The target is the ATP synthase F1 complex delta/epsilon subunit N-terminal domain-containing protein from Eubacteriales.

Target sequence: MGEIKASVLGFKEGLQAFEHVELVRIVSDKYNLLILKDYMPVLGEIHGKVEIVLEDGDRTETYEEIDGFFIHRNNEFELLITEDDYVE

Starting minibinder sequence: MVNRIVRFFSNLLERFSKLGDKNPSLFVRELFAHFDRMTERFEEEFGEYIDSDDGPGDVQVAGVPPPDDSSRELLRELRDAFATVRALIEEYLQ

Computed backbone of the complex, before any changes:
């Protein structure tokens, strides 16, 4: 039973909410993080990939090559995606 | 890194201002409301750790090794960035 709730906010898709999330996997430039049930409070920047793994039938929602910021606490994961066409 | 968050929101507000839209869409208002909630949760969970000069807290900053004073510095910069963004949003919405 997935006990994490995830929210993903971006400009193209708006707010997407996921219930019954089993885990969140982050593969970023400077770190990899696996957020399981009851993981401690954590926040950070993401430049890379986020995988939201749903308990329902082994489904995975994948956000690839994103820049973002997340906060996680009390089994609630919140991600802000900067849908970025930033050109230096 | 924290500069990317402020830059993102500054660019966002600049884009909406250039469009000449005086009434932002419901999407933009929902985004700003969600940002306010993130800020409140940030202070609720990390505020005491940021304000303390002693001992490791029960929090983690991804990609920053604990125990390290640099994580407190990053969180303080993030707090300032959130305050800056909140002020920009308030000006935009009047």
């Amino acid at each position: 039973m997935g006990e994490i709730k995830a929210s993903v906010l971006g400009f193209k898709e708006g707010l997407q909410a996921f219930e019954h999330v089993e885990l969140v996997r982050i593969v970023s430039d400077k770190y990899n993080l696996l957020i399981l049930k009851d993981y401690m409070p954590v926040l950070g920047e993401i430049h890379g990939k986020v995988e939201i793994v749903l308990e329902d039938g082994d489904r995975t929602e994948t956000y690839e090559e994103i820049d973002g910021f997340f906060i996680h606490r009390n089994n609630e994961f919140e991600l802000l995606i900067t849908e970025d066409d930033y050109v230096e | 890194m924290v500069n990317r968050i402020v830059r993102f929101f500054s660019n966002l507000l600049e884009r909406f201002s250039k469009l000449g839209d005086k009434n932002p869409s419901l999407f933009v208002r929902e985004l700003f409301a969600h940002f306010d909630r993130m800020t409140e949760r940030f202070e609720e969970e990390f505020g005491e750790y940021i304000d303390s000069d002693d001992g490791p807290g029960d929090v983690q900053v991804a990609g920053v090794p604990p125990p390290d004073d640099s994580s407190r510095e990053l969180l303080r910069e993030l707090r300032d960035a959130f305050a800056t963004v909140r002020a920009l949003i308030e000006e935009y919405l009047q």

All structures and outcomes here are computed predictions, with no experiment to confirm them.

## Design 1: F27M

What does the binder replacement F27M do to binding?

Prediction: Binding is about the same. In helix 2, F27 rests against the target's G10, F11 and G14, while methionine finds no steady contact. Those ring contacts seem to contribute little. The starting sequence remains the working design.

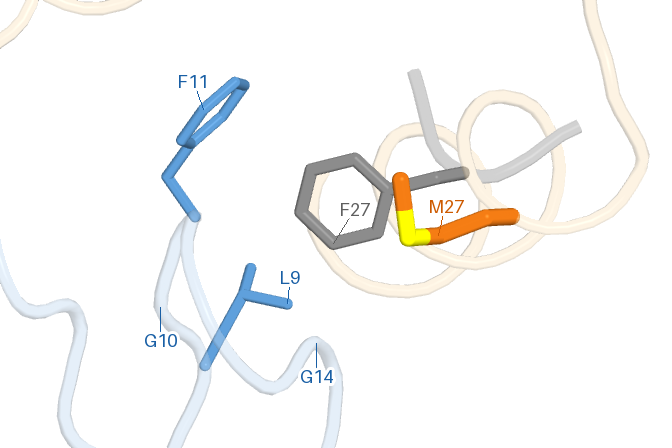
F27M near target L9, G10, F11 and G14, with the old side chain gray, the new one orange and target residues blue. Each close-up shows one of several predicted models, with close polar atoms joined by dashes; some don't hold up in repeat predictions, and the text doesn't count them.

## Design 2: V2P+S25E+L31V

Gain, loss or no change from V2P+S25E+L31V?

Prediction: Gain, and this becomes the working design. Neither P2 nor E25 touches the target steadily, and V31 keeps leucine's contact with target L9. In helix 1, binder I5 now reaches target L80, and binder F8 reaches target L9 and G10. The smaller valine may let that helix settle closer, but no single replacement can be credited.

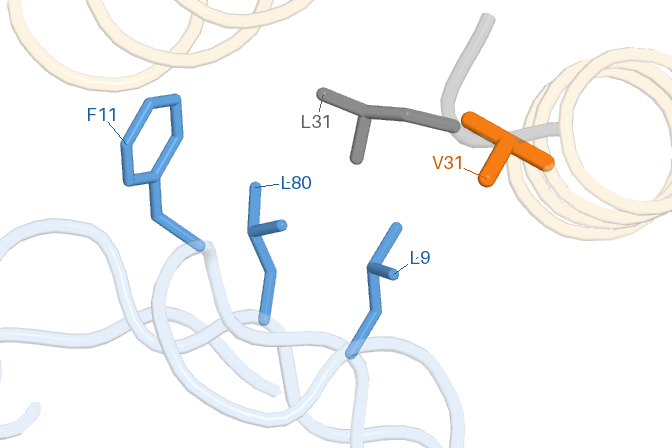
L31V beside target L9, F11 and L80.

## Design 3: V31L+R37E+E45Q

If the binder carries V31L+R37E+E45Q, does binding get stronger?

Prediction: No, it weakens sharply, and the replacements are dropped. Before the change, binder V31 touches target L9, while binder R37 and E45 form salt bridges with target E78 and R73, respectively. Afterward, the binder cannot be placed reliably. Disrupting both charge pairs is a plausible cause, though the return to L31 may also contribute.

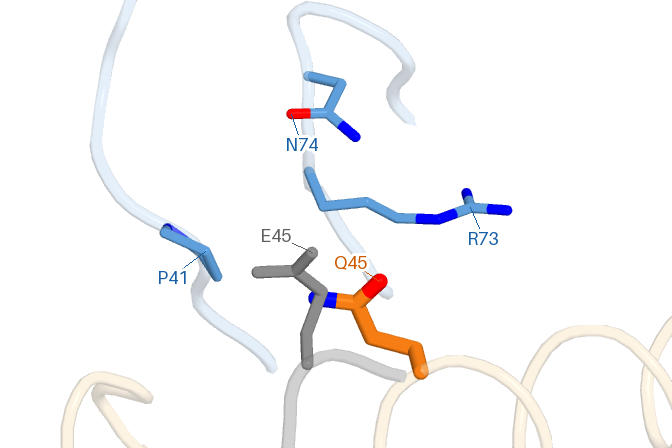
E45Q with target P41, R73 and N74.

## Design 4: E45K+F46L+L75A

E45K+F46L+L75A: keep or toss?

Prediction: Toss, as binding is far worse. Again the binder's position is uncertain, so only the old contacts offer clues. E45K puts a positive charge where glutamate pairs with target R73. F46L shrinks a side chain covering target P41, V42 and L43, and L75A in helix 3 trims another partner of L43. Repulsion, lost hydrophobic packing or both could be responsible.

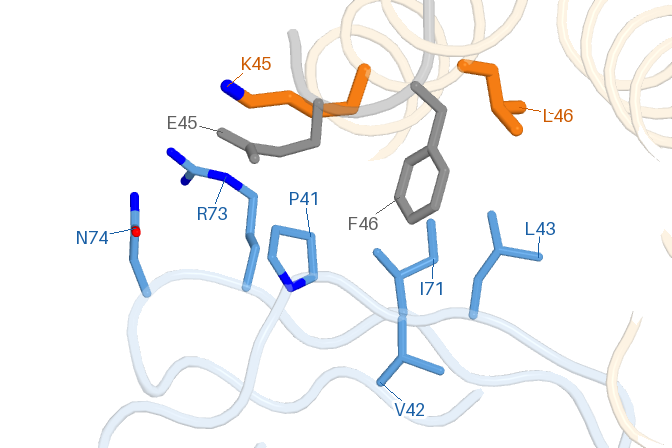
E45K and F46L laid onto the earlier design's pose, with target P41, V42, L43, I71, R73 and N74.

## Design 5: R41I

How does the R41I variant bind compared with the working design?

Prediction: More tightly, so R41I is carried forward. In helix 2, R41 forms a salt bridge with target E76 but also sits against the positively charged target R73. Isoleucine nestles against target I71 and R73, while binder R37 takes up the E76 bridge, itself coming close to R73. Nonpolar packing appears to suit position 41 better than a crowded positive charge.

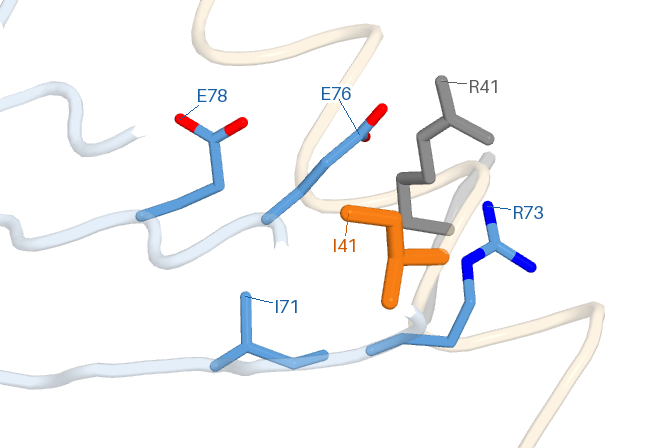
R41I among target I71, R73, E76 and E78.

## Design 6: F27Y

With F27Y, would the binder hold the target more firmly?

Prediction: No, about as firmly as before, so F27 stays. Either ring touches target G14, and the added hydroxyl gains no target partner. Binder M1 loses contact with target G68 at no evident cost. As with methionine, position 27 looks tolerant.

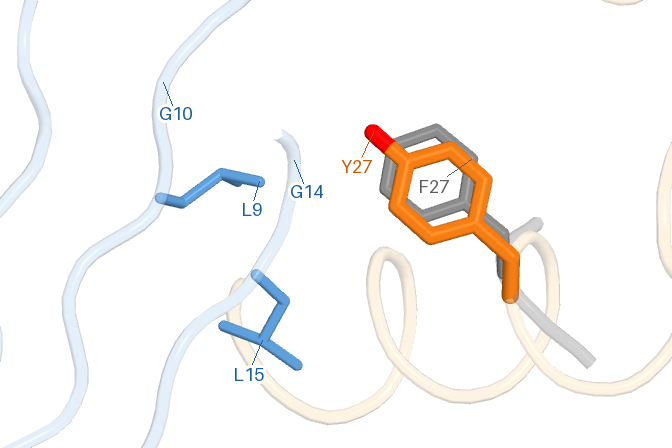
F27Y near target L9, G10, G14 and L15.

## Design 7: L12I

What is the binding consequence of L12I?

Prediction: Essentially unaltered binding, and L12 is retained. Both leucine and isoleucine lie against target F11 from helix 1. Binder M1 and F9 lose their respective contacts with target G68 and L9, but a similarly sized hydrophobic side chain apparently serves equally well.

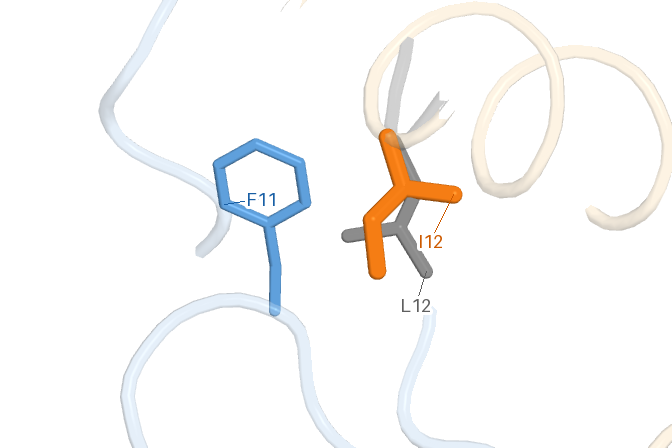
L12I next to target F11.

## Design 8: L12R

Does L12R bring a gain, a loss or no change?

Prediction: A loss, so leucine stays. Arginine still touches target F11, but binder R15 loses its hydrogen bond to that residue's backbone. Binder F9 and F42 also part from target L9 and I71, respectively. New contacts, including a salt bridge from binder R37 to target E78, do not compensate. Taken with L12I, this suggests that position 12 favors a nonpolar side chain, perhaps because a positive charge disturbs nearby R15.

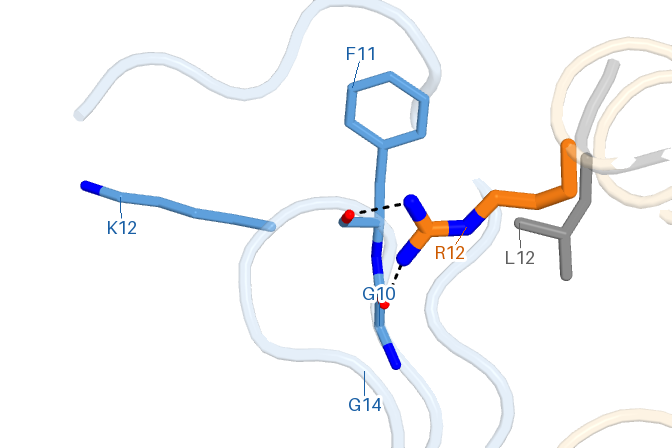
L12R with target G10, F11, K12 and G14.

## Design 9: H34K

If the binder carries H34K, does its binding strengthen?

Prediction: Yes, and K34 joins the working design. In helix 2, histidine touches target L9 and L15 and hydrogen bonds to target E78. Lysine keeps the packing, makes a salt bridge with E78, and adds hydrogen bonds to the side chain and backbone of target S7. Its long carbon chain and charged tip seem well matched to this mixed patch.

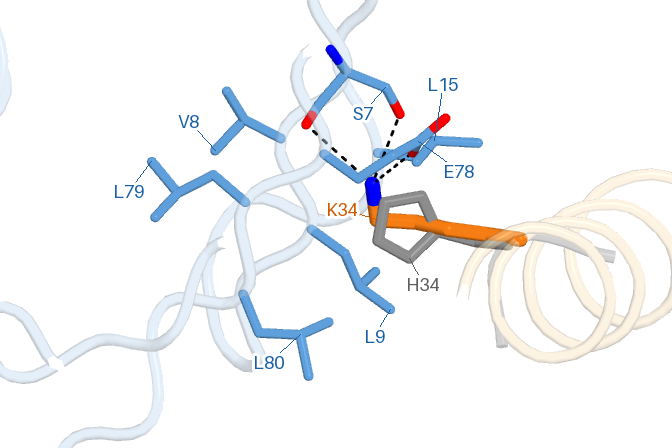
H34K among target S7, V8, L9, L15, E78, L79 and L80.

## Design 10: V64Y

V64Y: keep or toss, as far as binding goes?

Prediction: Keep, since binding improves, and Y64 is carried forward. Neither side chain at this loop position steadily touches the target. Elsewhere, binder R4, F9 and Q60 gain packing with target T82, L9 and Y39, respectively, while binder V61 leaves target L43. The effect may be indirect, and the contacts do not clearly explain it.

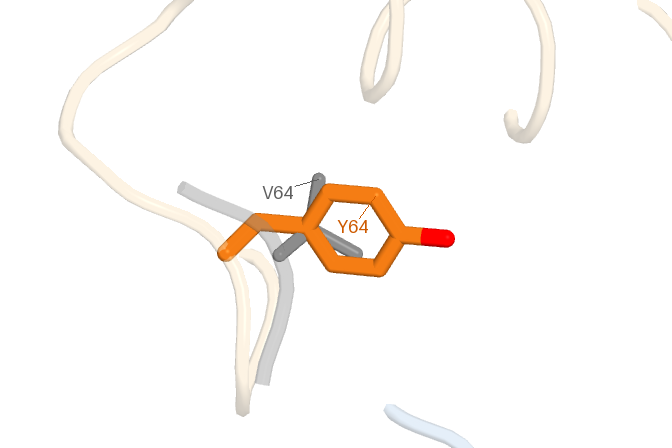
V64Y, with no target residue close enough to draw.

## Design 11: L78V

How does L78V compare with the working design?

Prediction: It binds about equally well, and L78 stays. From helix 3, leucine reaches target L43 and F69, whereas the shorter valine reaches only F69. A new contact between binder F82 and target I71 may offset the difference.

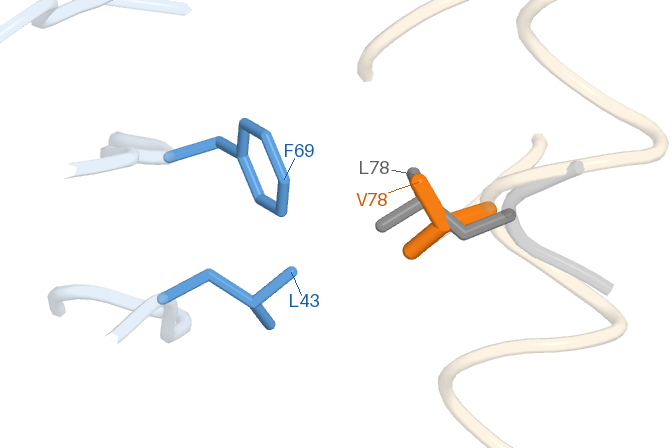
L78V beside target L43 and F69.

## Design 12: F8H+R37N+Q60F

Would F8H+R37N+Q60F give the binder a firmer hold?

Prediction: No, a far weaker one, so the set is discarded. Binder F8 spans target L9, G10, F11, L80 and T82, while histidine touches only target T82 and E83. R37N trades a salt bridge with target E76 for a hydrogen bond to target E78. In the binder's loop, Q60F preserves packing but loses hydrogen bonds to target Y39 and the backbone of target P41. Any of these losses could matter.

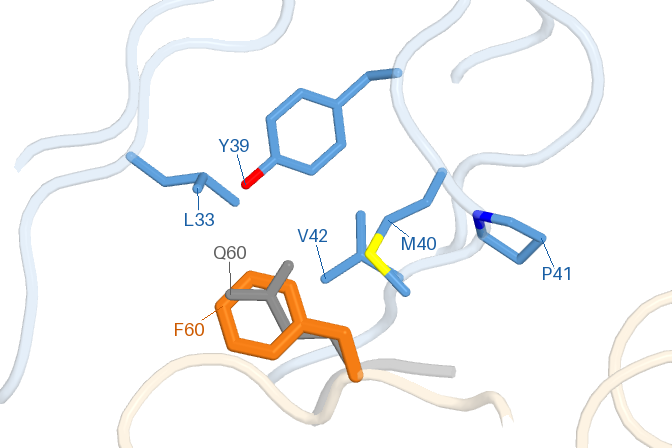
Q60F with target L33, Y39, M40, P41 and V42.

## Design 13: K34Y+R37N+G63M

What does K34Y+R37N+G63M mean for binding?

Prediction: Greatly reduced binding, and the working design stands. Y34 retains packing and hydrogen bonds to the backbone of target L79, but gives up lysine's bonds to target S7 and salt bridge with target E78. N37 again loses the bridge to target E76. M63 only grazes target V42 and L43, and nearby binder Q60 loses its hydrogen bond to target Y39. The lost polar interactions are likely contributors, though their shares cannot be separated.

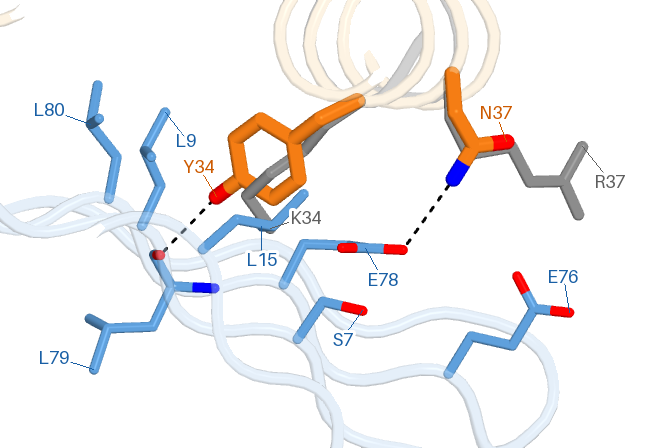
K34Y and R37N among target S7, L9, L15, E76, E78, L79 and L80.

## Design 14: V28L

Is V28L a gain, a loss or no change?

Prediction: A large loss, so V28 remains. Neither residue makes steady target contact from this spot in helix 2, yet binder F9 comes away from target L9 and L80. The bulkier leucine may disturb how the binder's helices fit together.

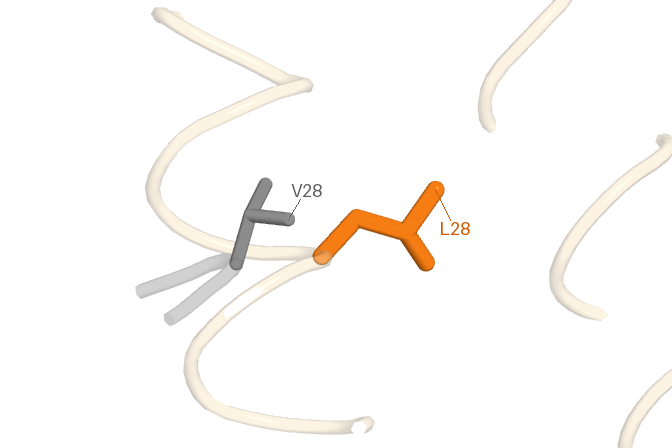
V28L, with no target residue near enough to show.

## Design 15: F32L

If the binder carries F32L, does it bind more strongly?

Prediction: No, binding weakens, and F32 is kept. This helix 2 position has no steady target contact before or after. Binder M1 and V61 actually gain contacts with target G68 and L43, respectively, so the interface does not explain the decline. The ring may help support the binder's fold.

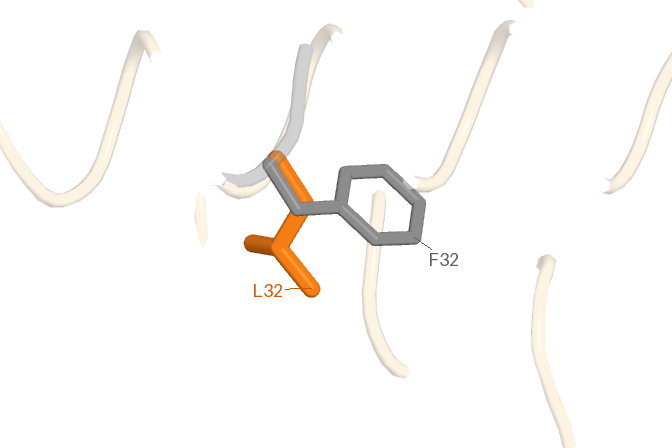
F32L, with no target residue within drawing range.

## Design 16: E30L

Keep or toss E30L?

Prediction: Toss, because binding worsens. Both side chains merely brush target L15 from helix 2, so leucine gains little hydrophobic packing in exchange for the lost charge. Binder R4 leaves target T82 and binder V61 meets target L43, shifts that offer no clear explanation.

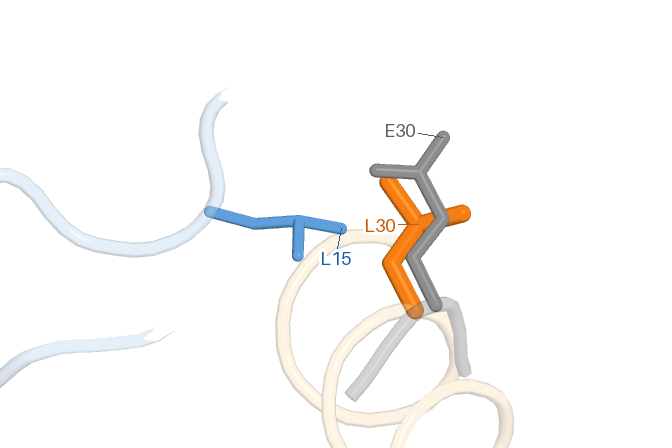
E30L near target L15.

## The resulting binder

The best design overall carries V2P+S25E+L31V+H34K+R41I+V64Y. It is predicted to bind far better than the starting design, and its interface is modelled with confidence.

Final sequence: MPNRIVRFFSNLLERFSKLGDKNPELFVREVFAKFDRMTEIFEEEFGEYIDSDDGPGDVQVAGYPPPDDSSRELLRELRDAFATVRALIEEYLQ

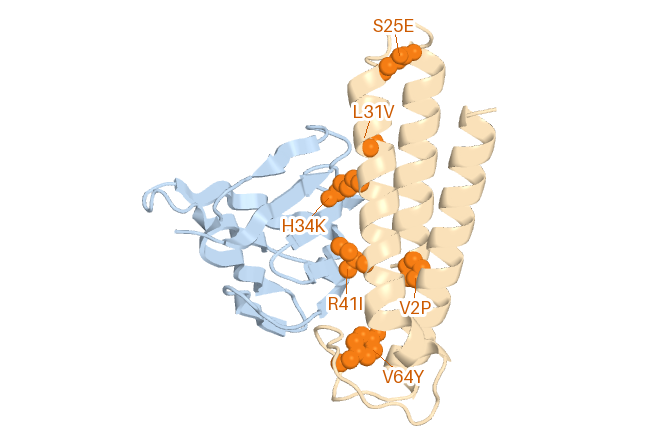
The final complex, with the target pale blue, the binder pale orange and side chains that differ from the start as orange spheres.

## What this target wants

The predictions favor hydrophobic coverage of the target's strands and adjoining loops. Binder I5, F8, F9, L12 and V31 together cover target L9, F11 and L80. Binder M38, I41, F42, F46, L75, L78 and F82 cover target L43, F69 and I71, though most of these positions are not tested alone. Position 27 tolerates methionine or tyrosine, 12 tolerates isoleucine, and 78 tolerates valine.

Around that surface, the predictions favor well-placed polar partners, most clearly binder K34 for target S7 and E78. Binder R37 pairs with target E76, binder E45 pairs with target R73, and binder Q60 hydrogen bonds to target Y39 and the nearby backbone. The case for preserving these three rests on combined replacements.

Away from direct contact, the predictions favor binder Y64, V28 and F32. They argue against arginine at binder positions 12 and 41, leucine at 28, 30 and 32, and removing several salt bridges, hydrogen bonds or aromatic contacts at once.